The target is a bacterial PilZ domain protein.

Target sequence: MVEKRKTGRSKKRLSLRFGTDTPSRLAFTEDVSPRGLFIKTTNLCPPGTLIQIELELPDSEPVFLEGMVRWSKKVPPQVIHLVRKSGMGIKITQFIAGEERYRRFIDELRRTP

Starting nanobody, numbered sequentially along the chain like the target: DVQLVESGGGLVQPGGSLRLSCAASGDTFSNYDMGWYRQAPGKQRELVATIFNNGITYYADSVKGRFTISRDNAKNTVYLQMNSLRPEDTAVYYCNAELAGSRVGEIEYWGQGTLVTVSS

Co-folded model of the target and the binder:
């Protein structure tokens, strides 16, 4: 039996840097989950792109991870709102450093209203 | 809702091959990114391979060149061909479906898993 999961994502704005070679471009998350991120940015990469991410956590060392772009979306000029439409949906493919810190942080977010 | 049923697991000697299948139902299969994850005893579930609804694939480094993910949209089925199996490939393998364009964890489904044992 399978179950649709909607409670695994947490709204959280975290600073990060990302890039295909080095994490140089500044951006922010909108949502985080155990296996993925949504990155708010106009610096879009096409689906399938592997990106390197340096993710800042509050009061701890950054997390370094690799993610694959699942999809990217640019908000058309006619309907520009600061909603969750511009950016990239990222699937985490591996952790380079800080996996335990990331998991603890996500777990704490899921306990906090 | 989407239902996922894995099959094809079993016991195999090192160097052997297995083909896992995951049959999907309950929605339009071509709208989903499909994937295989595995979890060995005492370890975290890890991504093995994914195939997007548009055919783009990803493989974990530990399986590149040995495993192939594929999909047959007409049969609503995703496959994992596993060649040159090693004892470290021993795990429960889980099929995953994620609605394309959704955020990770927003609209996703898991199967019950199929056990693969690679025994020397």

All structures here are models, and every statement about binding is a prediction drawn from a computed interface rather than a measurement.

The first trial applied Ile56Thr/Tyr109Asp to the starting nanobody, and predicted affinity fell sharply. Ile56, in CDR2, had rested against the target's Pro47 and Gly48, and Tyr109, in CDR3, against target Lys4. Both edits removed nonpolar surface, but the variant could not be placed reliably, so their separate effects were unknown. The starting design remained the reference, the best so far and the basis for the next trial.

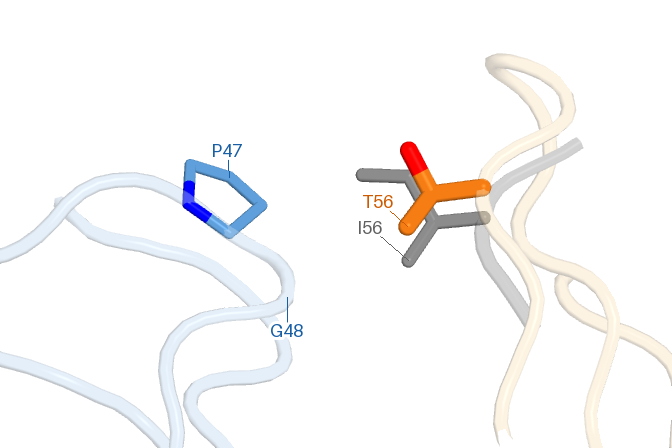
Ile56Thr beside Pro47 and Gly48, with the old side chain in gray, the new one in orange and target residues in blue. Here and below, any dashes link polar atoms that lie close in one sampled model; the text goes by what most predictions agree on, which may be fewer bonds.

With Gly101Trp/Gly105Asp, both in CDR3, predicted binding was weaker. Trp101 lay against target Trp71 but lacked the glycine's backbone hydrogen bond to it. Asp105 turned a marginal contact into a hydrogen bond with target Ser33 and a salt bridge with Arg35, while the binder's Tyr37 lost its packing on that arginine. The new contacts apparently did not repay the cost of those they displaced.

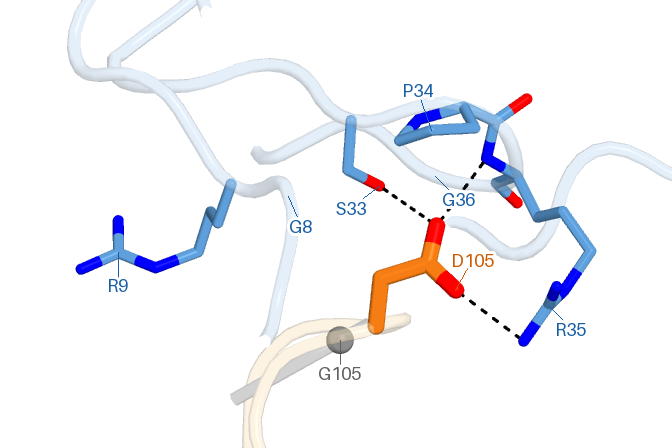
Gly105Asp near target Ser33, Pro34 and Arg35.

Ile56Asp/Tyr58Leu greatly reduced predicted binding and left no dependable model of the complex. In the reference, Tyr58 covered the target's Leu50, Met68 and Thr93, beside the Ile56 contact. A charge and a smaller side chain were probably a poor match for this largely nonpolar patch.

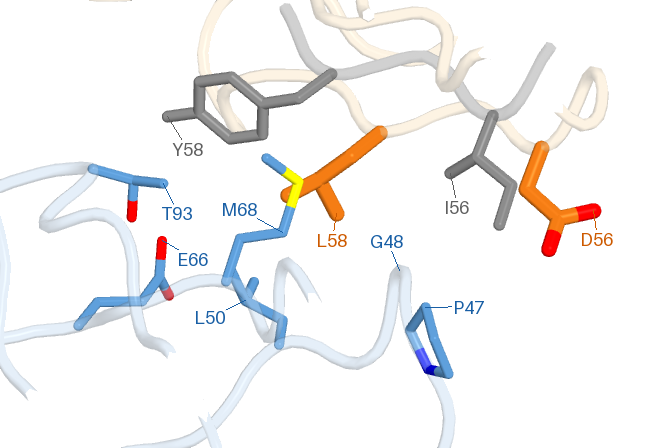
Ile56Asp/Tyr58Leu with target Pro47, Gly48, Leu50, Met68 and Thr93.

Predicted affinity rose with Asn96Glu/Ile107Glu, which became the reference. Neither CDR3 residue had made a steady contact before. Glu96 now formed a salt bridge with target Lys91, a plausible source of the gain, whereas Glu107 still had no regular partner. The binder's Val104 also moved from target Arg35 and Arg70 toward Asp31 and Leu37, and its Gly101 lost the bond to Trp71.

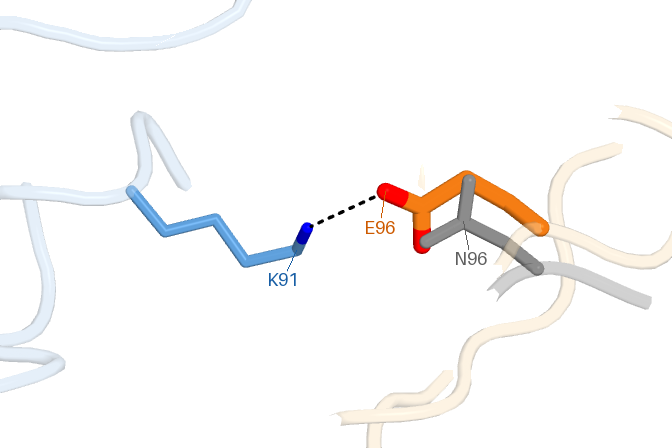
Asn96Glu beside target Lys91.

The modelled interface deteriorated badly under Ile56Leu/Tyr58Arg. Leu56 touched target Leu50 instead of Pro47 and Gly48, and Arg58 traded the tyrosine's broad packing for a salt bridge with target Glu66. The nanobody shifted, and its Tyr37 and Leu47 lost their contacts with target Lys91. An ion pair seemed a poor substitute for the original nonpolar fit.

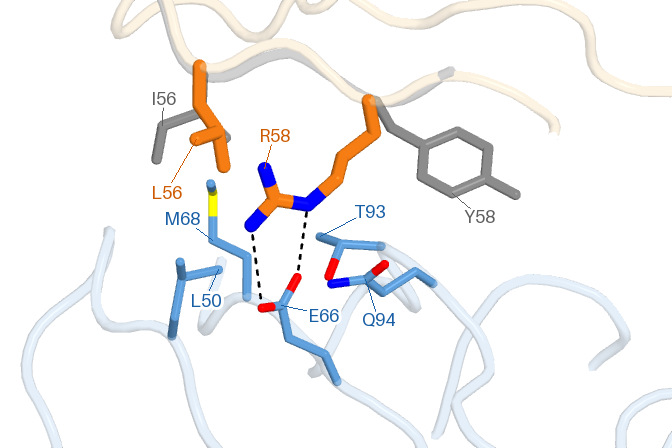
Ile56Leu/Tyr58Arg near target Leu50, Glu66 and Met68, with the old binder laid onto the new pose.

Val104Thr/Glu108Asp, in CDR3, improved predicted binding, and both edits were carried forward. Thr104 kept the valine's packing on target Asp31, Val32, Gly36 and Leu37 and added a backbone hydrogen bond with Ser33. The shorter Asp108 preserved the salt bridge to target Arg35 and gained a hydrogen bond to Thr7. Both changes kept a similar shape or charge while adding polar contact, and either could have helped.

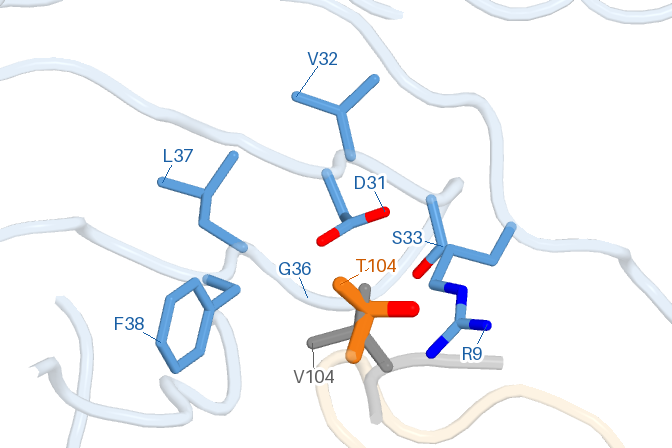
Val104Thr among target Asp31, Val32, Ser33, Gly36 and Leu37.

After Arg103Tyr/Glu107Asp, predicted binding was far weaker, and no trustworthy pose emerged. The binder's Arg103, although close to the target's positive Arg9 and Arg84, had formed salt bridges with Glu30 and Asp31 and packed against Phe38 and Trp71. Tyrosine could not supply that charge. Glu107 had by then paired with target Lys6, so shortening it may also have mattered.

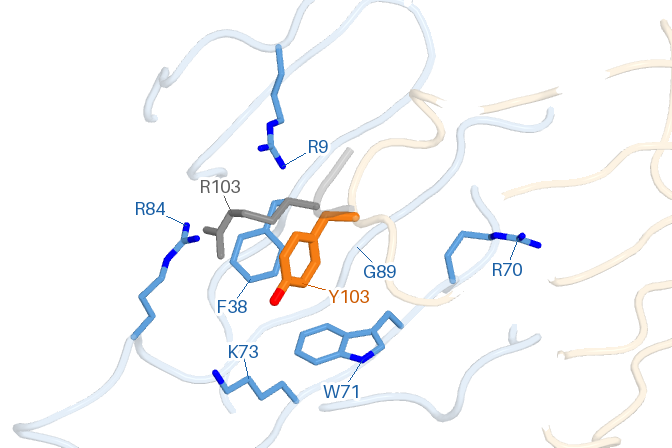
Arg103Tyr near target Arg9, Phe38, Trp71 and Arg84.

Asn54Ile/Glu98Tyr produced a steep fall in predicted affinity. Position 54, in CDR2, merely went from grazing target Pro47 to making no steady contact. In CDR3, Tyr98 leaned on target Arg70 and Lys91 but gave up the glutamate's salt bridge to Lys91. The pose shifted and framework contacts were lost, suggesting that this basic site preferred an acid to a bulky ring.

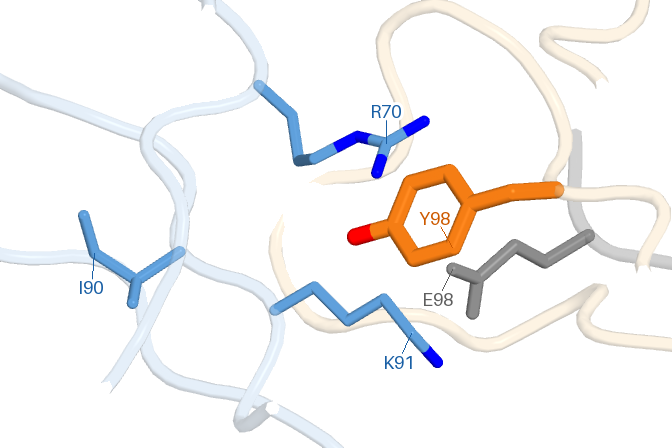
Glu98Tyr beside target Arg70 and Lys91.

Predicted binding was also much reduced by Tyr58Trp/Glu107Pro. Trp58 covered the same target residues as the tyrosine, but the neighbouring Ile56 came away from target Pro47 and Gly48, perhaps displaced by the larger ring. Pro107 lost the salt bridge to target Lys6 and only brushed Thr7 and Arg35.

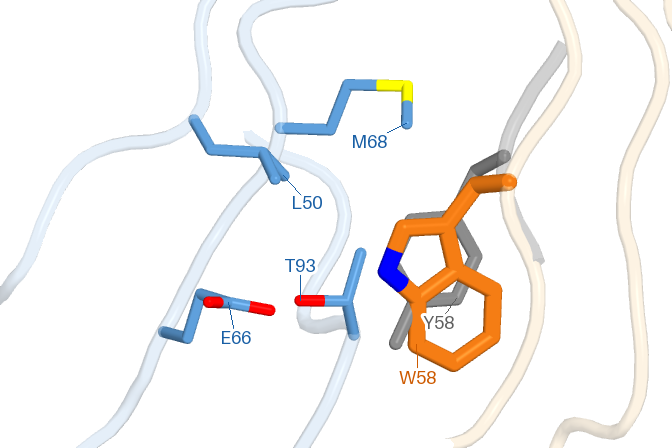
Tyr58Trp against target Leu50, Met68 and Thr93.

For Gly105Phe/Glu107Pro, predicted affinity dropped heavily, and the complex could not be modelled with confidence. Gly105 had only skimmed target Thr7 and Arg70, while Glu107 had held Lys6. Besides removing that charge, the edits put a large ring and a rigid proline into CDR3, which may have prevented the loop from keeping its bound shape.

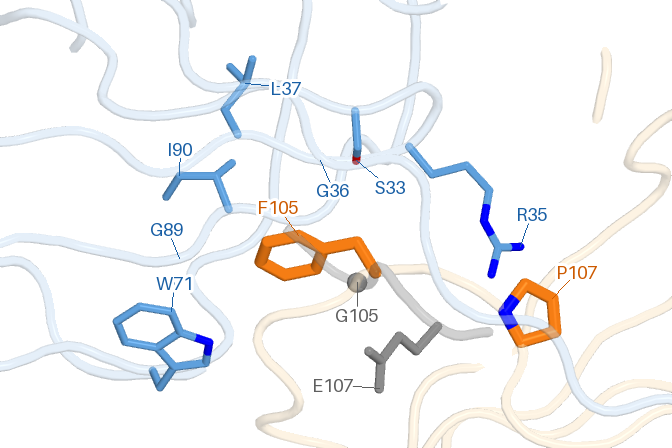
Gly105Phe/Glu107Pro with target Ser33, Arg35, Gly36 and Trp71.

Phe52Tyr/Asp108Glu made the modelled interface much worse. Tyr52, in CDR2, still packed on target Met68 and Arg70, and Glu108 still bonded to Thr7 and Arg35, so the direct contacts did not explain the result. The losses lay elsewhere: the binder's Thr50 left target Lys91, its Ser102 lost a hydrogen bond to Arg70, and its Thr104 left Val32.

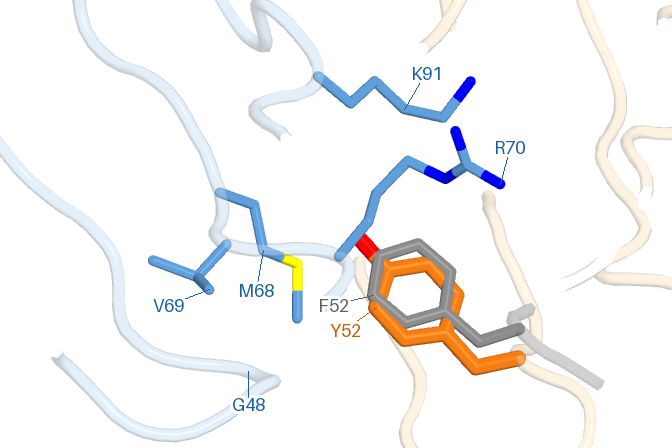
Phe52Tyr beside target Met68, Val69 and Arg70.

The CDR3 pair Ala100Thr/Ser102Ile weakened predicted binding considerably. Thr100 lost the alanine's backbone hydrogen bond to target Arg70. Ile102 kept the backbone bonds to Arg70 and Trp71 but had no hydroxyl for the serine's further bond to Arg70. Branched side chains may have crowded this stretch, and new binder contacts with target Arg35 did not compensate.

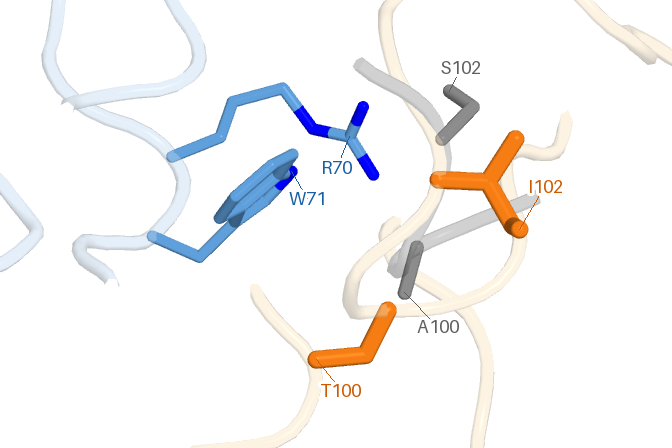
Ala100Thr/Ser102Ile along target Arg70 and Trp71.

Predicted affinity fell with Thr57Met/Gly105Gln. Position 57, in CDR2, remained at the fringe of target Met68. Gln105 packed against target Arg35 and hydrogen-bonded to it, but the adjacent Thr104 lost contact with target Val32 and Gly36. As with aspartate and phenylalanine earlier, a side chain at 105 accompanied a poorer result, suggesting that the loop needed glycine's small size or flexibility.

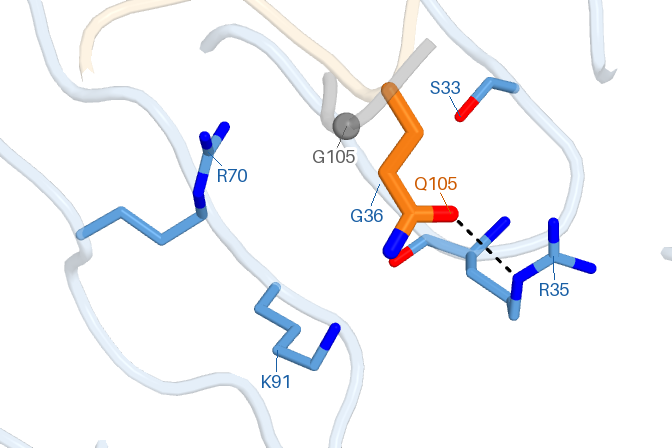
Gly105Gln near target Ser33, Arg35 and Gly36.

Phe52Leu/Gly101Asn gave stronger predicted binding and became the new reference. Leu52 maintained the packing on target Met68 and Arg70 with less bulk, and Asn101 only grazed Trp71, much as glycine had. The binder's Arg103 gained a backbone hydrogen bond to target Arg70, although a framework contact from Gln44 was lost. CDR3 may have seated better, but the gain could not be assigned to either edit.

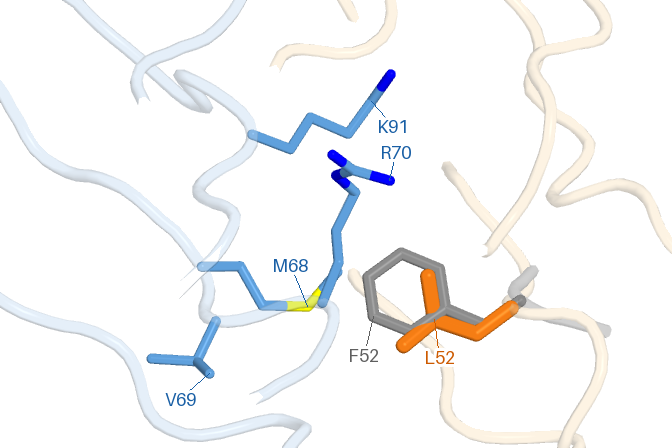
Phe52Leu beside target Met68, Val69 and Arg70.

The modelled interface deteriorated with Ser102Pro/Asp108Ser. Pro102, which has neither a backbone NH nor a hydroxyl, packed on target Trp71 but lost the serine's hydrogen bonds to it and to Arg70. Ser108 exchanged the salt bridge with target Arg35 for a bond between its backbone and that of Thr7. The pose shifted, consistent with the loss of polar anchors.

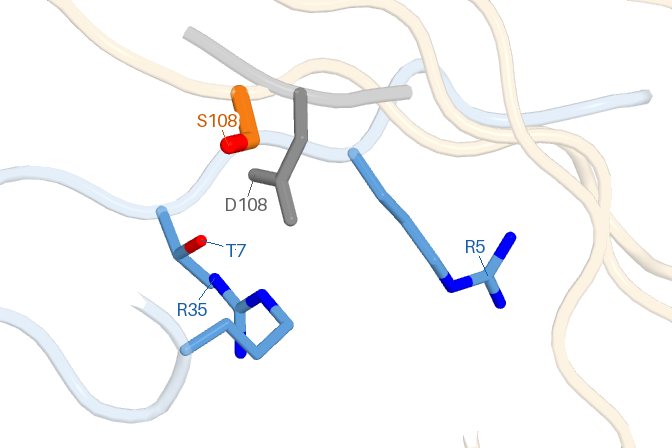
Asp108Ser near target Arg5, Thr7 and Arg35.

Glu98Asp/Asp108Glu left predicted binding essentially unchanged, and the reference was kept. Asp98 paired with target Arg70 instead of Lys91, while Glu108 retained the bridge to Arg35. Charge appeared to matter more than length at these positions. That also cast suspicion on Tyr52 in the earlier trial with Asp108Glu, although the backgrounds differed.

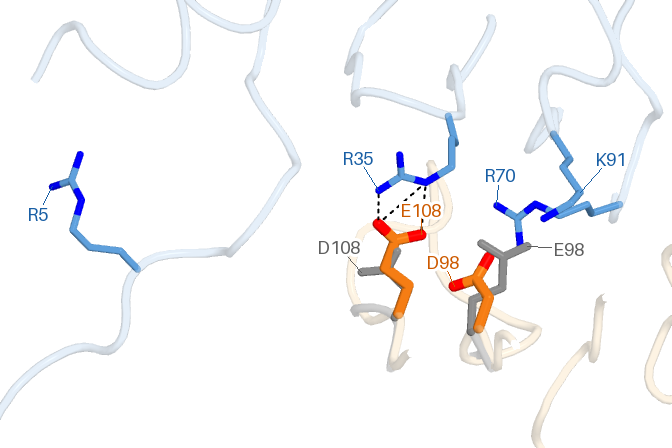
Glu98Asp/Asp108Glu with target Arg35, Arg70 and Lys91.

With Leu52Phe/Ile56Lys, predicted affinity fell a long way. Phe52 made the same contacts as leucine, whereas Lys56 lost the packing on target Pro47 and Gly48 and barely reached the proline. The binder's Tyr37 and Thr50 also lost packing on the target. Since phenylalanine had served in earlier references, the loss of isoleucine was the likelier main cause.

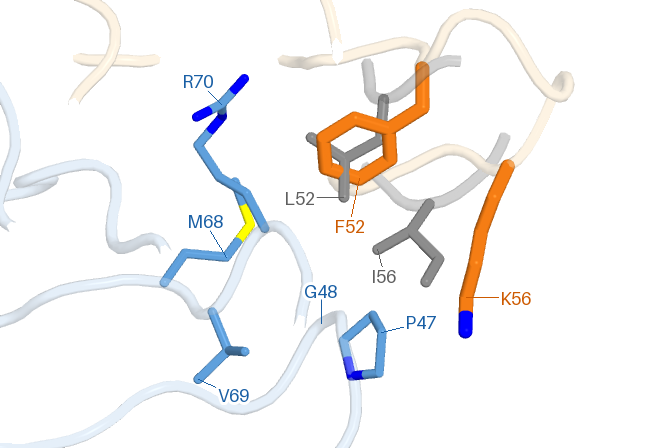
Leu52Phe/Ile56Lys near target Pro47, Gly48, Met68 and Arg70.

Ser102Asp/Arg103Ile reduced predicted binding. Asp102 lost the hydrogen bonds to target Arg70 and Trp71. Ile103 still touched Trp71 but gave up the salt bridges with target Glu30 and Asp31 and the packing on Phe38. The binder's nearby Ala100 and Thr104 lost contacts too, suggesting that this part of CDR3 worked as a unit.

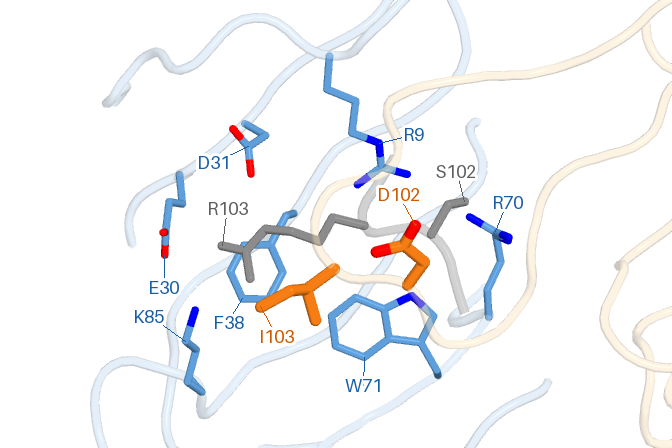
Ser102Asp/Arg103Ile with target Glu30, Asp31, Phe38, Arg70 and Trp71.

The best design overall carried Phe52Leu/Asn96Glu/Gly101Asn/Val104Thr/Ile107Glu/Glu108Asp. Its interface was modelled with confidence, and its predicted binding was far stronger than that of the starting nanobody.

Final sequence: DVQLVESGGGLVQPGGSLRLSCAASGDTFSNYDMGWYRQAPGKQRELVATILNNGITYYADSVKGRFTISRDNAKNTVYLQMNSLRPEDTAVYYCEAELANSRTGEEDYWGQGTLVTVSS

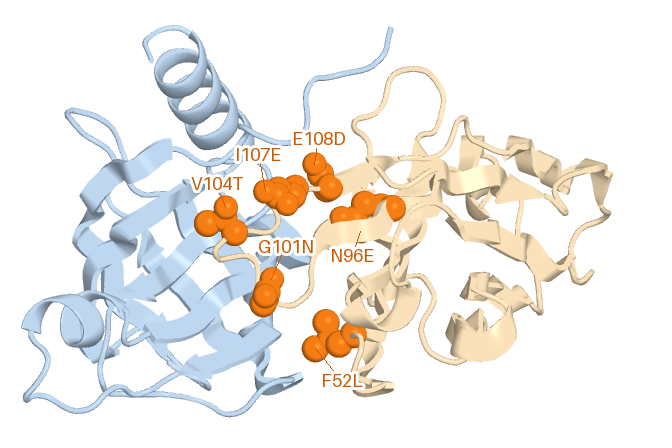
The whole final complex, with the target in pale blue, the binder in pale orange and the side chains that differ from the start as orange spheres.

Because edits came in pairs, the preferences at single positions remained inferences. Against the target's Pro47, Gly48, Leu50 and Met68, the predictions favored a closely fitted nonpolar CDR2, with Leu52, Ile56 and Tyr58. Against its basic residues they favored acids: binder positions 96 and 98 facing Lys91, position 108 facing Arg35, and the unedited Asp33 and Glu106 facing Arg70 and Arg9. The framework's Tyr37, Leu47 and Trp110 added support around target Arg35 and Lys91.

At the centre of CDR3, the predictions favored small Ala100 and Ser102 hydrogen-bonding along target Arg70 and Trp71, a positive Arg103 reaching Glu30 and Asp31, and a compact Thr104 beside Val32 and Ser33, followed by Gly105. They disfavored replacing Ile56 or Tyr58, even with similar residues, adding a side chain at 105, placing proline at 102 or 107, and removing the charge at 98, 103 or 108. New contacts generally brought no predicted benefit when they came at the expense of these established ones.